# Fitting a minibinder to a DUF952 protein

The surface this binder covers combines exposed leucine and phenylalanine side chains with polar residues from the surrounding helices, strands and loops. It belongs to the target, a DUF952 domain-containing protein from Pentapetalae. The binder is a helical miniprotein of 76 residues. All structures and binding outcomes here are computed, not measured.

Target sequence: MSELVYRISTAKEWEELQSNGSSFGGDLDKSSAFIHLSKLDQVRSTLENFFLNSKEELYLLQIDAKKLGDGLVYEIVDGKNSFPHFYGPSRSFVPLPLDAVTKAEKLTLTDGRFSCSLLD

Starting binder: MSQEERDERDRARVERMFRRRPRLRERFRPPYRFFLESFEARREAGQEPDFLRSLFFFLAFAFPSSYREIKRALRQ

The two are predicted to dock like this:
Amino acid sequence: MSELVYRISTAKEWEELQSNGSSFGGDLDKSSAFIHLSKLDQVRSTLENFFLNSKEELYLLQIDAKKLGDGLVYEIVDGKNSFPHFYGPSRSFVPLPLDAVTKAEKLTLTDGRFSCSLLD
Amino acid sequence: MSQEERDERDRARVERMFRRRPRLRERFRPPYRFFLESFEARREAGQEPDFLRSLFFFLAFAFPSSYREIKRALRQ
């Protein structure tokens, strides 16, 4: 099975990614100097913890981990949580490439619950 | 102690730590603002999230390099 990781993207970021072929993400990514990703089983909790108040439309991007190569790092901080993060060489800050995206779906929020076909 | 009172105490503890560590405070100011807005949105939606648990979940998600530094600083 091909390894997949996920990007919770604002509409503005998704437009930038498509227009430029790459994107440095949002304010959190720029502050940390890497691209934040999620495993599939982390997406719903990440949305519910941090995206309930989003003023923009959100997209869930499915990403082929092989296209990210050695830049994809699963970082464990407490023995339980390991989030995928995307770095450039020597922990440099590089943009997420469009050619790694295999699917993109708009997220809808109904009664506090996000949905799209990738989460079904 | 109510969940809300506990969360206010824990938030004050974190902010006292940042006052003692101005370089960490400045580095973390934009992501901490993002976290606080998200936490308050969950409370306004009627949830009772735990402040420290939510903060450390956020740090694991967004700032793993700072996770251990902040955890250690709060124990002191």

Each step edits the working design, the best one so far, and is compared with it.

## Step 1. Ser38 to Ala

Q: Can Ser38 to Ala be regarded as beneficial for engaging the target?

A: Yes, it is predicted to be beneficial, and it enters the working design. Both side chains rest against target Phe50 from the binder's second helix. Alanine probably suits that nonpolar ring better than a hydroxyl does, and it also favors helices.

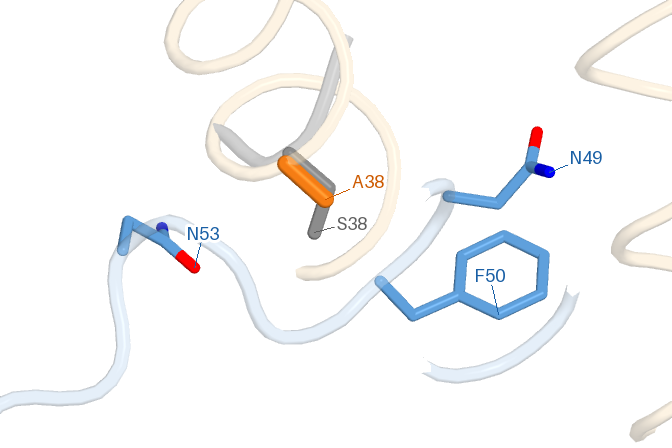
Ser38 to Ala, with the old side chain gray, the new one orange, and target Asn49, Phe50 and Asn53 blue. Each close-up shows one of several predicted models, with close polar atoms joined by dashes; only those that persist from model to model count as bonds in the text.

## Step 2. Ala38 to Glu

Q: Would Ala38 to Glu hurt how this binder sticks to the target?

A: Yes, it is predicted to hurt badly, so Ala38 stays. No reliable bound arrangement emerges. The space beside target Phe50 may be too tight for a longer side chain, and burying a charge would add to the cost.

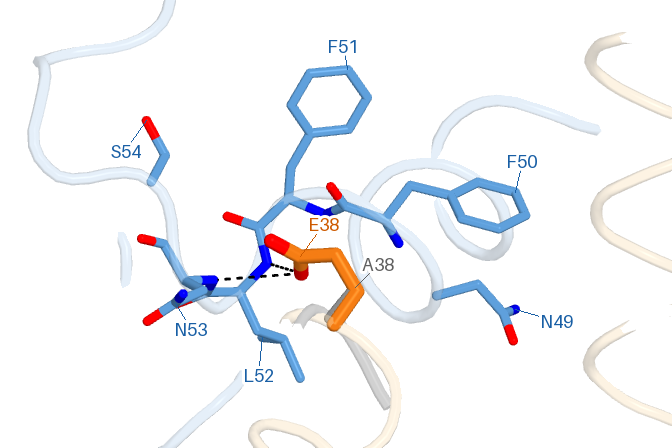
Ala38 to Glu, with the target stretch from Asn49 to Ser54.

## Step 3. Phe61 to Val and Ala62 to Gln

Q: Does Phe61 to Val, together with Ala62 to Gln, favor binding or disfavor it?

A: The pair disfavors predicted binding and is dropped. In the third helix, Phe61 touches target His36, Thr46, Phe50 and Phe83. Valine keeps Phe83 and the backbone hydrogen bond to target His85 and gains target Val77, but loses the rest. Binder Phe57 also sheds contacts, while Gln62 adds a hydrogen bond to target His36. Lost aromatic packing is a plausible cause, though the edits are not separated.

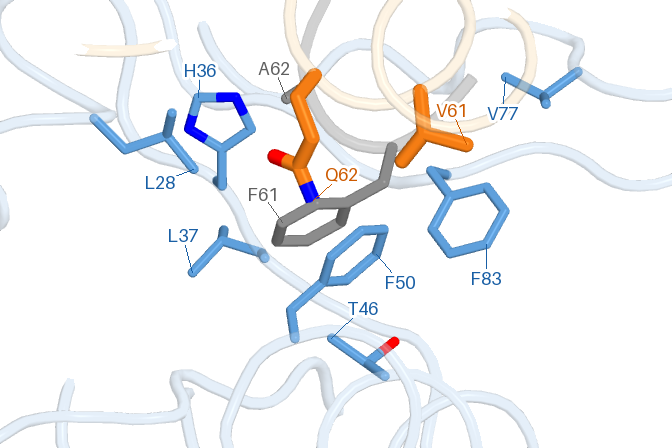
Phe61 to Val and Ala62 to Gln, with target residues including His36, Phe50 and Phe83.

## Step 4. Arg42 to Met

Q: Is Arg42 to Met something I'd regret ordering?

A: Probably; predicted binding gets much worse, and Arg42 stays. This second-helix arginine lies against target Asn49 and hydrogen bonds to it. With methionine, the complex cannot be modelled with confidence, which suggests that arginine's charged, polar tip matters here.

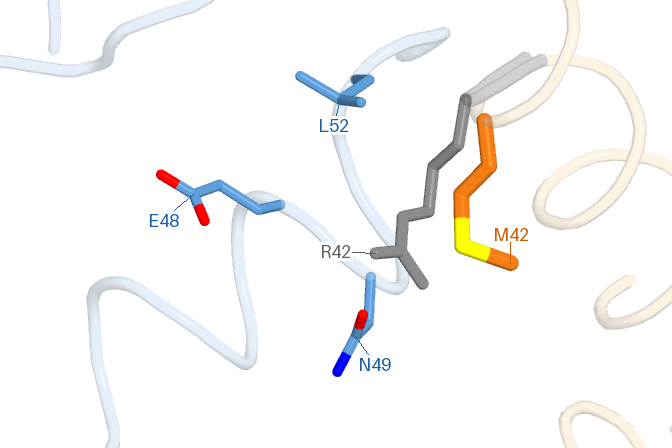
Arg42 to Met, with target Glu48, Asn49 and Leu52.

## Step 5. Phe61 to Trp

Q: Would the Phe61 to Trp variant bind better or worse than the working design?

A: Better, by prediction, and Trp61 is carried forward. Tryptophan preserves phenylalanine's contacts, including the backbone hydrogen bond to target His85, and also reaches target Leu28 and Phe51. The larger ring system appears to fill this mostly hydrophobic pocket more completely.

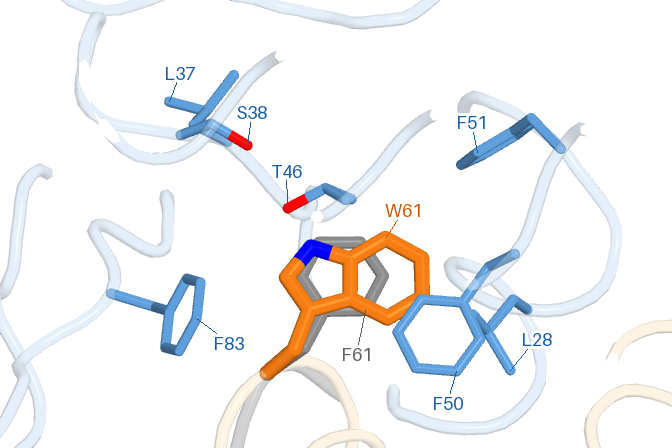
Phe61 to Trp, with target residues including Leu28, Phe50, Phe51 and Phe83.

## Step 6. Gln47 to Lys and Arg68 to His

Q: Would Gln47 to Lys plus Arg68 to His leave the design binding any differently?

A: Yes, it is expected to bind more strongly, and both edits are kept. Binder loop position 47 loses a faint contact with target Leu52, while position 68, in the fourth helix, grazes target Val77 before and after. These contacts do not explain the gain, and neither edit can be credited alone.

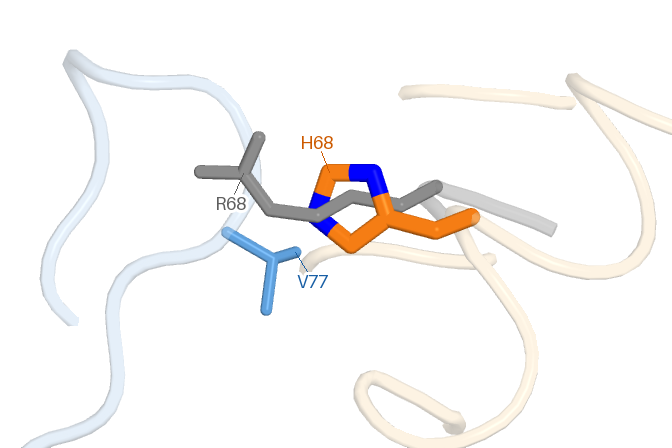
Arg68 to His, with target Val77.

## Step 7. Phe57 to Arg and Phe63 to Trp

Q: Can Phe57 to Arg with Phe63 to Trp be regarded as beneficial?

A: No, the pair is computed to be inconsequential and is not kept. In the third helix, Phe57 sits against target Asn49, Phe50 and Phe83, whereas arginine only brushes Asn49 and Phe50. In the following loop, Trp63 retains target Ser31 and Ser32 but loses target Leu28. Either the lost packing matters little or the edits offset each other.

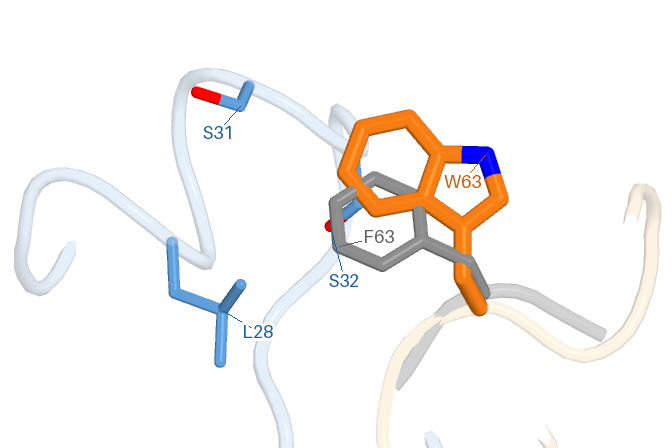
Phe63 to Trp, with target Leu28, Ser31 and Ser32.

## Step 8. Phe57 to Ala

Q: Would Phe57 to Ala hurt the binder's hold on the target?

A: No, no real effect is predicted, and the working design is unchanged. Alanine keeps only a glancing contact with target Phe50, and binder Ala62 loses target Leu28. Although the Phe57 ring lies in the interface, it seems to contribute little overall.

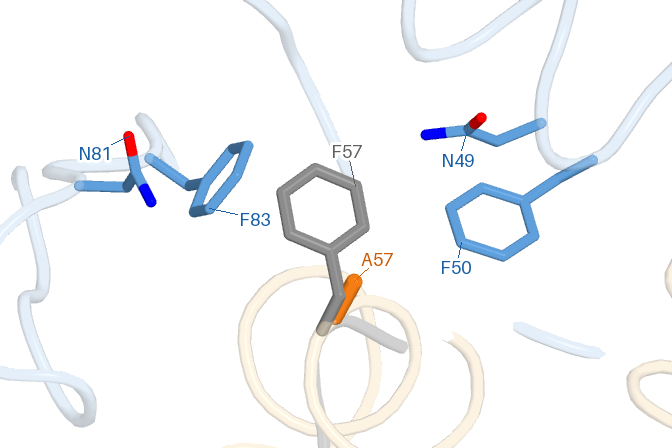
Phe57 to Ala, with target Asn49, Phe50, Asn81 and Phe83.

## Step 9. Pro30 to Phe

Q: Does Pro30 to Phe favor binding or disfavor it?

A: Neither, it seems from the prediction, so the working design stands. Proline, in the second helix, skims target Ser31, while phenylalanine settles against target Asp27 and Leu28. Among other shifts, binder Arg42 loses its hydrogen bond to target Asn49, and binder Trp61 loses target Phe51. Gains and losses may cancel.

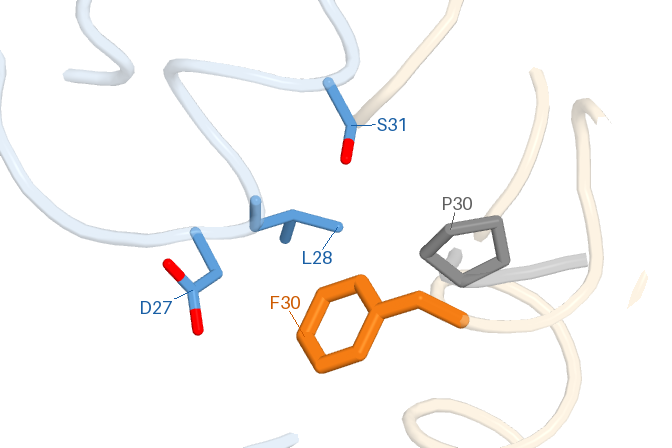
Pro30 to Phe, with target Asp27, Leu28 and Ser31.

## Step 10. Pro31 to Tyr

Q: Would I regret ordering Pro31 to Tyr?

A: Probably; modelled binding gets worse, so Pro31 stays. This second-helix proline scarcely reaches target Leu28 and Ser31. Tyrosine presses against both and hydrogen bonds to target Ser31 and Ser32, but binder Phe34 and Ala62 lose their hold on Leu28. The new contacts may displace more useful ones.

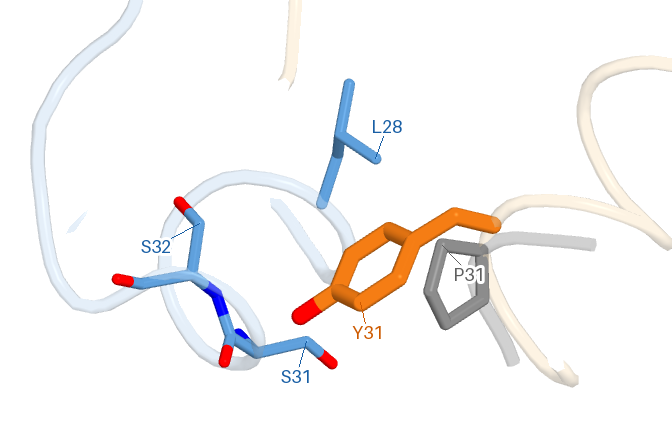
Pro31 to Tyr, with target Leu28, Ser31 and Ser32.

## Step 11. Glu37 to Arg and Phe58 to Asn

Q: Would a variant with Glu37 to Arg and Phe58 to Asn bind better or worse than the working design?

A: Far worse, as predicted, and both edits are dropped. The model finds no dependable placement for the binder. Beforehand, second-helix Glu37 only grazes target Asn53, while third-helix Phe58 covers target Leu28 and Phe50. A small polar residue probably suits that greasy patch poorly, but the charge reversal at 37 could also contribute.

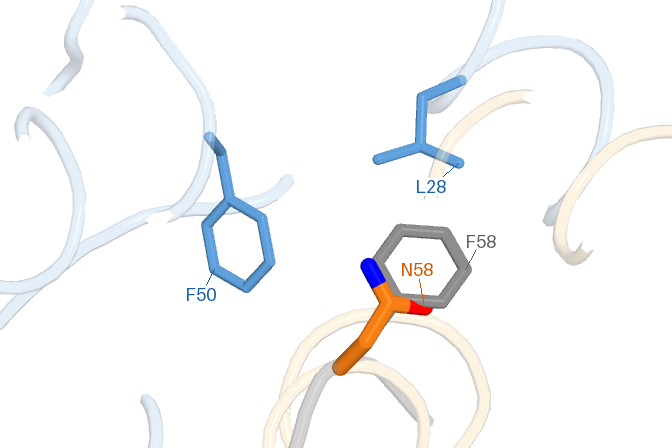
Phe58 to Asn, with target Leu28 and Phe50.

## Step 12. Ala60 to Tyr

Q: Can Ala60 to Tyr be considered beneficial for engaging the target?

A: No, it is predicted to be highly detrimental, and Ala60 stays. This third-helix alanine meets target Asp78. Tyrosine adds target Val77 and Asn81, hydrogen bonding to the latter's backbone, while binder Pro64 loses the target's Phe34. The contacts alone do not explain so large a drop, though the bulky ring may crowd this target loop.

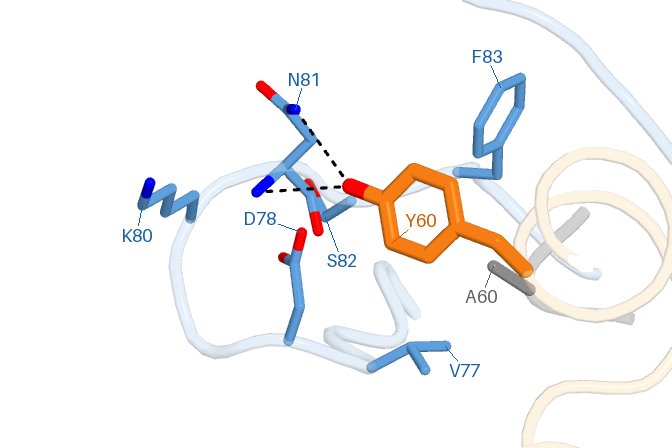
Ala60 to Tyr, with target residues including Val77, Asp78 and Asn81.

## Step 13. Phe34 to Val

Q: Would changing the binder's Phe34 to Val hurt how it sticks?

A: Yes, it is predicted to hurt a great deal, so Phe34 stays. From the second helix, the ring spans target Leu28 and Phe50, whereas valine makes no lasting contact. Valine is probably too short, and its branched shape is less favorable in a helix.

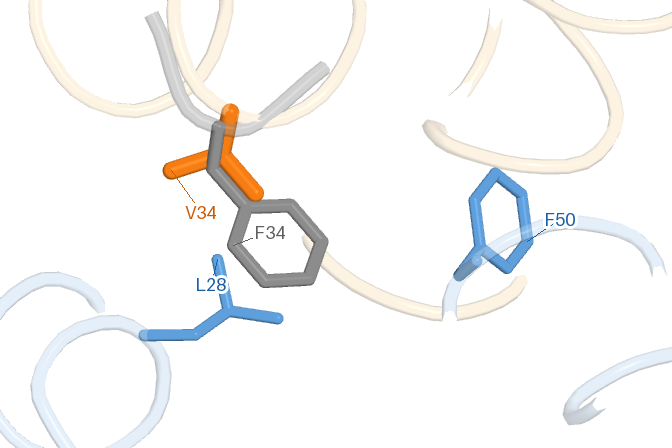
Binder Phe34 to Val, with target Leu28 and Phe50.

## Step 14. Glu37 to Asn

Q: Does Glu37 to Asn favor binding or disfavor it?

A: It disfavors computed binding, and Glu37 stays. Both residues only brush target Asn53, and binder Ala60 loses target Asp78. The contacts explain little, but asparagine's weaker preference for helices may matter.

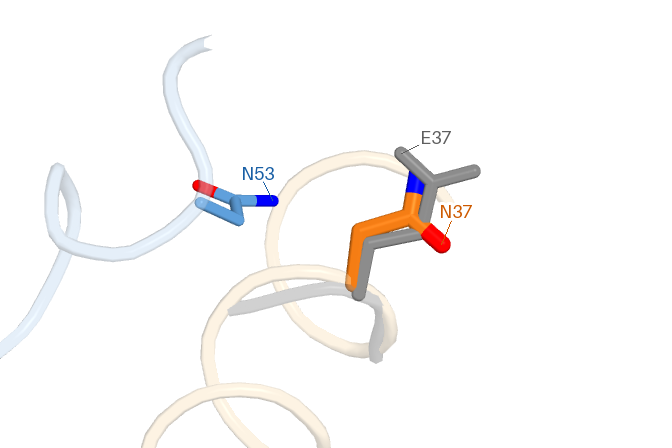
Glu37 to Asn, with target Asn53.

## Step 15. Phe34 to His

Q: Is binder Phe34 to His an edit I'd regret?

A: Probably; predicted binding gets far worse, and the edit is dropped. Histidine does not hold on to target Leu28 or Phe50, and binder Phe63 also loses Leu28. Together with the valine result, this suggests that the position needs both reach and a nonpolar surface.

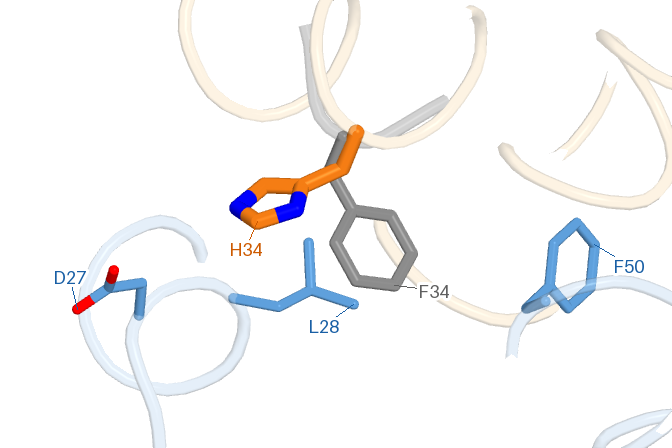
Binder Phe34 to His, with target Asp27, Leu28 and Phe50.

## Step 16. Ala41 to Ile

Q: Would the Ala41 to Ile variant bind better or worse than the working design?

A: Much worse in the prediction, so Ala41 stays. This second-helix alanine touches target Asn53, and isoleucine adds target Leu52. Despite some gains elsewhere, the hydrogen bonds from binder Arg42 to target Asn49 and from binder Trp61 to target His85 disappear. The added bulk may shift how the whole binder sits.

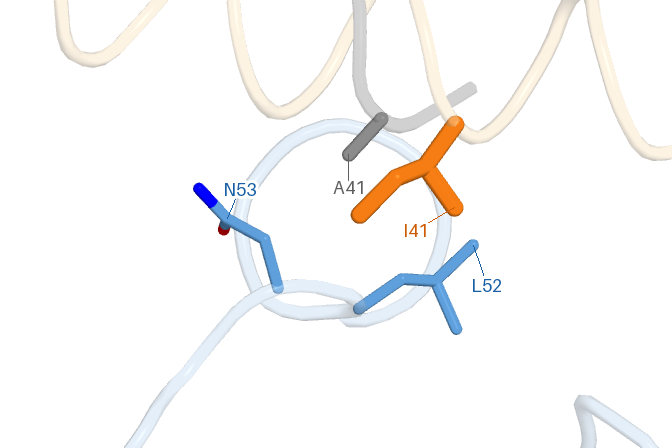
Ala41 to Ile, with target Leu52 and Asn53.

## Step 17. Ala38 to Leu

Q: Would Ala38 to Leu leave the design binding any differently?

A: Yes, it is expected to bind far more weakly, and Ala38 stays. As with glutamate, no trustworthy complex emerges. Since leucine is nonpolar, size is the likelier shared problem: there seems to be room for only a small side chain against target Phe50.

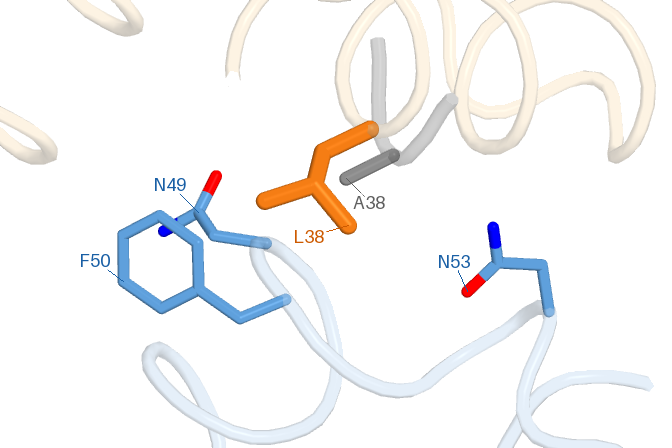
Ala38 to Leu, with target Asn49, Phe50 and Asn53.

## Step 18. Pro30 to Phe and Phe57 to Ala

Q: Can Pro30 to Phe combined with Phe57 to Ala be regarded as beneficial?

A: Yes, the pair is predicted to be beneficial and is kept, although each edit alone makes little difference. Phe30 again lies against target Asp27 and Leu28, and Ala57 just grazes target Phe50. Unlike in step 9, binder Arg42 keeps its hydrogen bond and binder Trp61 keeps target Phe51. Binder His68 gains a hydrogen bond to the backbone of target Val77, while some packing goes, including that of binder Phe34 on target Phe50. Removing one ring may let the binder settle around the other.

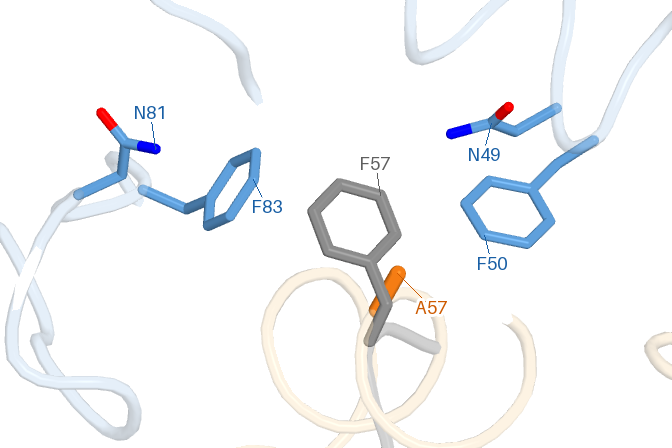
Phe57 to Ala, with target Asn49, Phe50, Asn81 and Phe83.

## The resulting design

The best design comes from step 18 and is predicted to bind far better than the start. It carries Pro30 to Phe, Ser38 to Ala, Gln47 to Lys, Phe57 to Ala, Phe61 to Trp and Arg68 to His.

Final binder: MSQEERDERDRARVERMFRRRPRLRERFRFPYRFFLEAFEARREAGKEPDFLRSLFAFLAWAFPSSYHEIKRALRQ

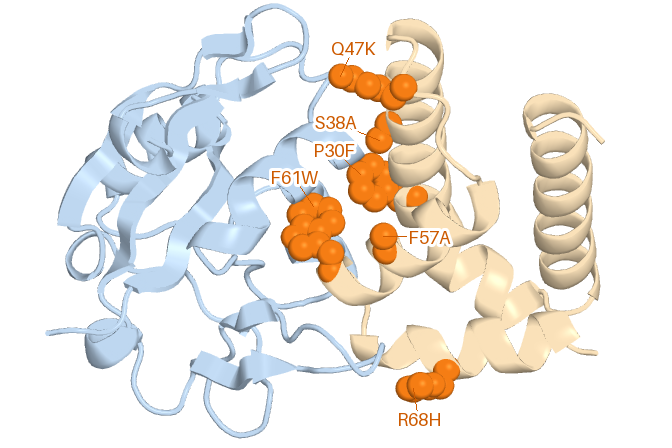
The final complex, with the target pale blue, the binder pale orange, and side chains that differ from the start as orange spheres.

## What this target wants

The predictions favor large, nonpolar aromatic side chains over target Leu28 and Phe50. That means tryptophan at binder position 61, phenylalanine at 34, and probably phenylalanine at 58, which is changed only in a pair. Phenylalanine at 30 helps when accompanied by alanine at 57.

Around this core, they favor binder Arg42 beside target Asn49, and glutamate over asparagine at binder position 37. Backbone hydrogen bonds from binder positions 61 and 62 to target His85 and His36, respectively, appear in both the starting and final designs.

At binder positions 38, 41 and 60, the predictions favor alanine, apparently because space is tight. They argue against bulk at those sites, tyrosine at 31, methionine at 42, and a shorter or more polar side chain at 34. An added contact can cost others elsewhere, so each edit is best judged across the whole interface.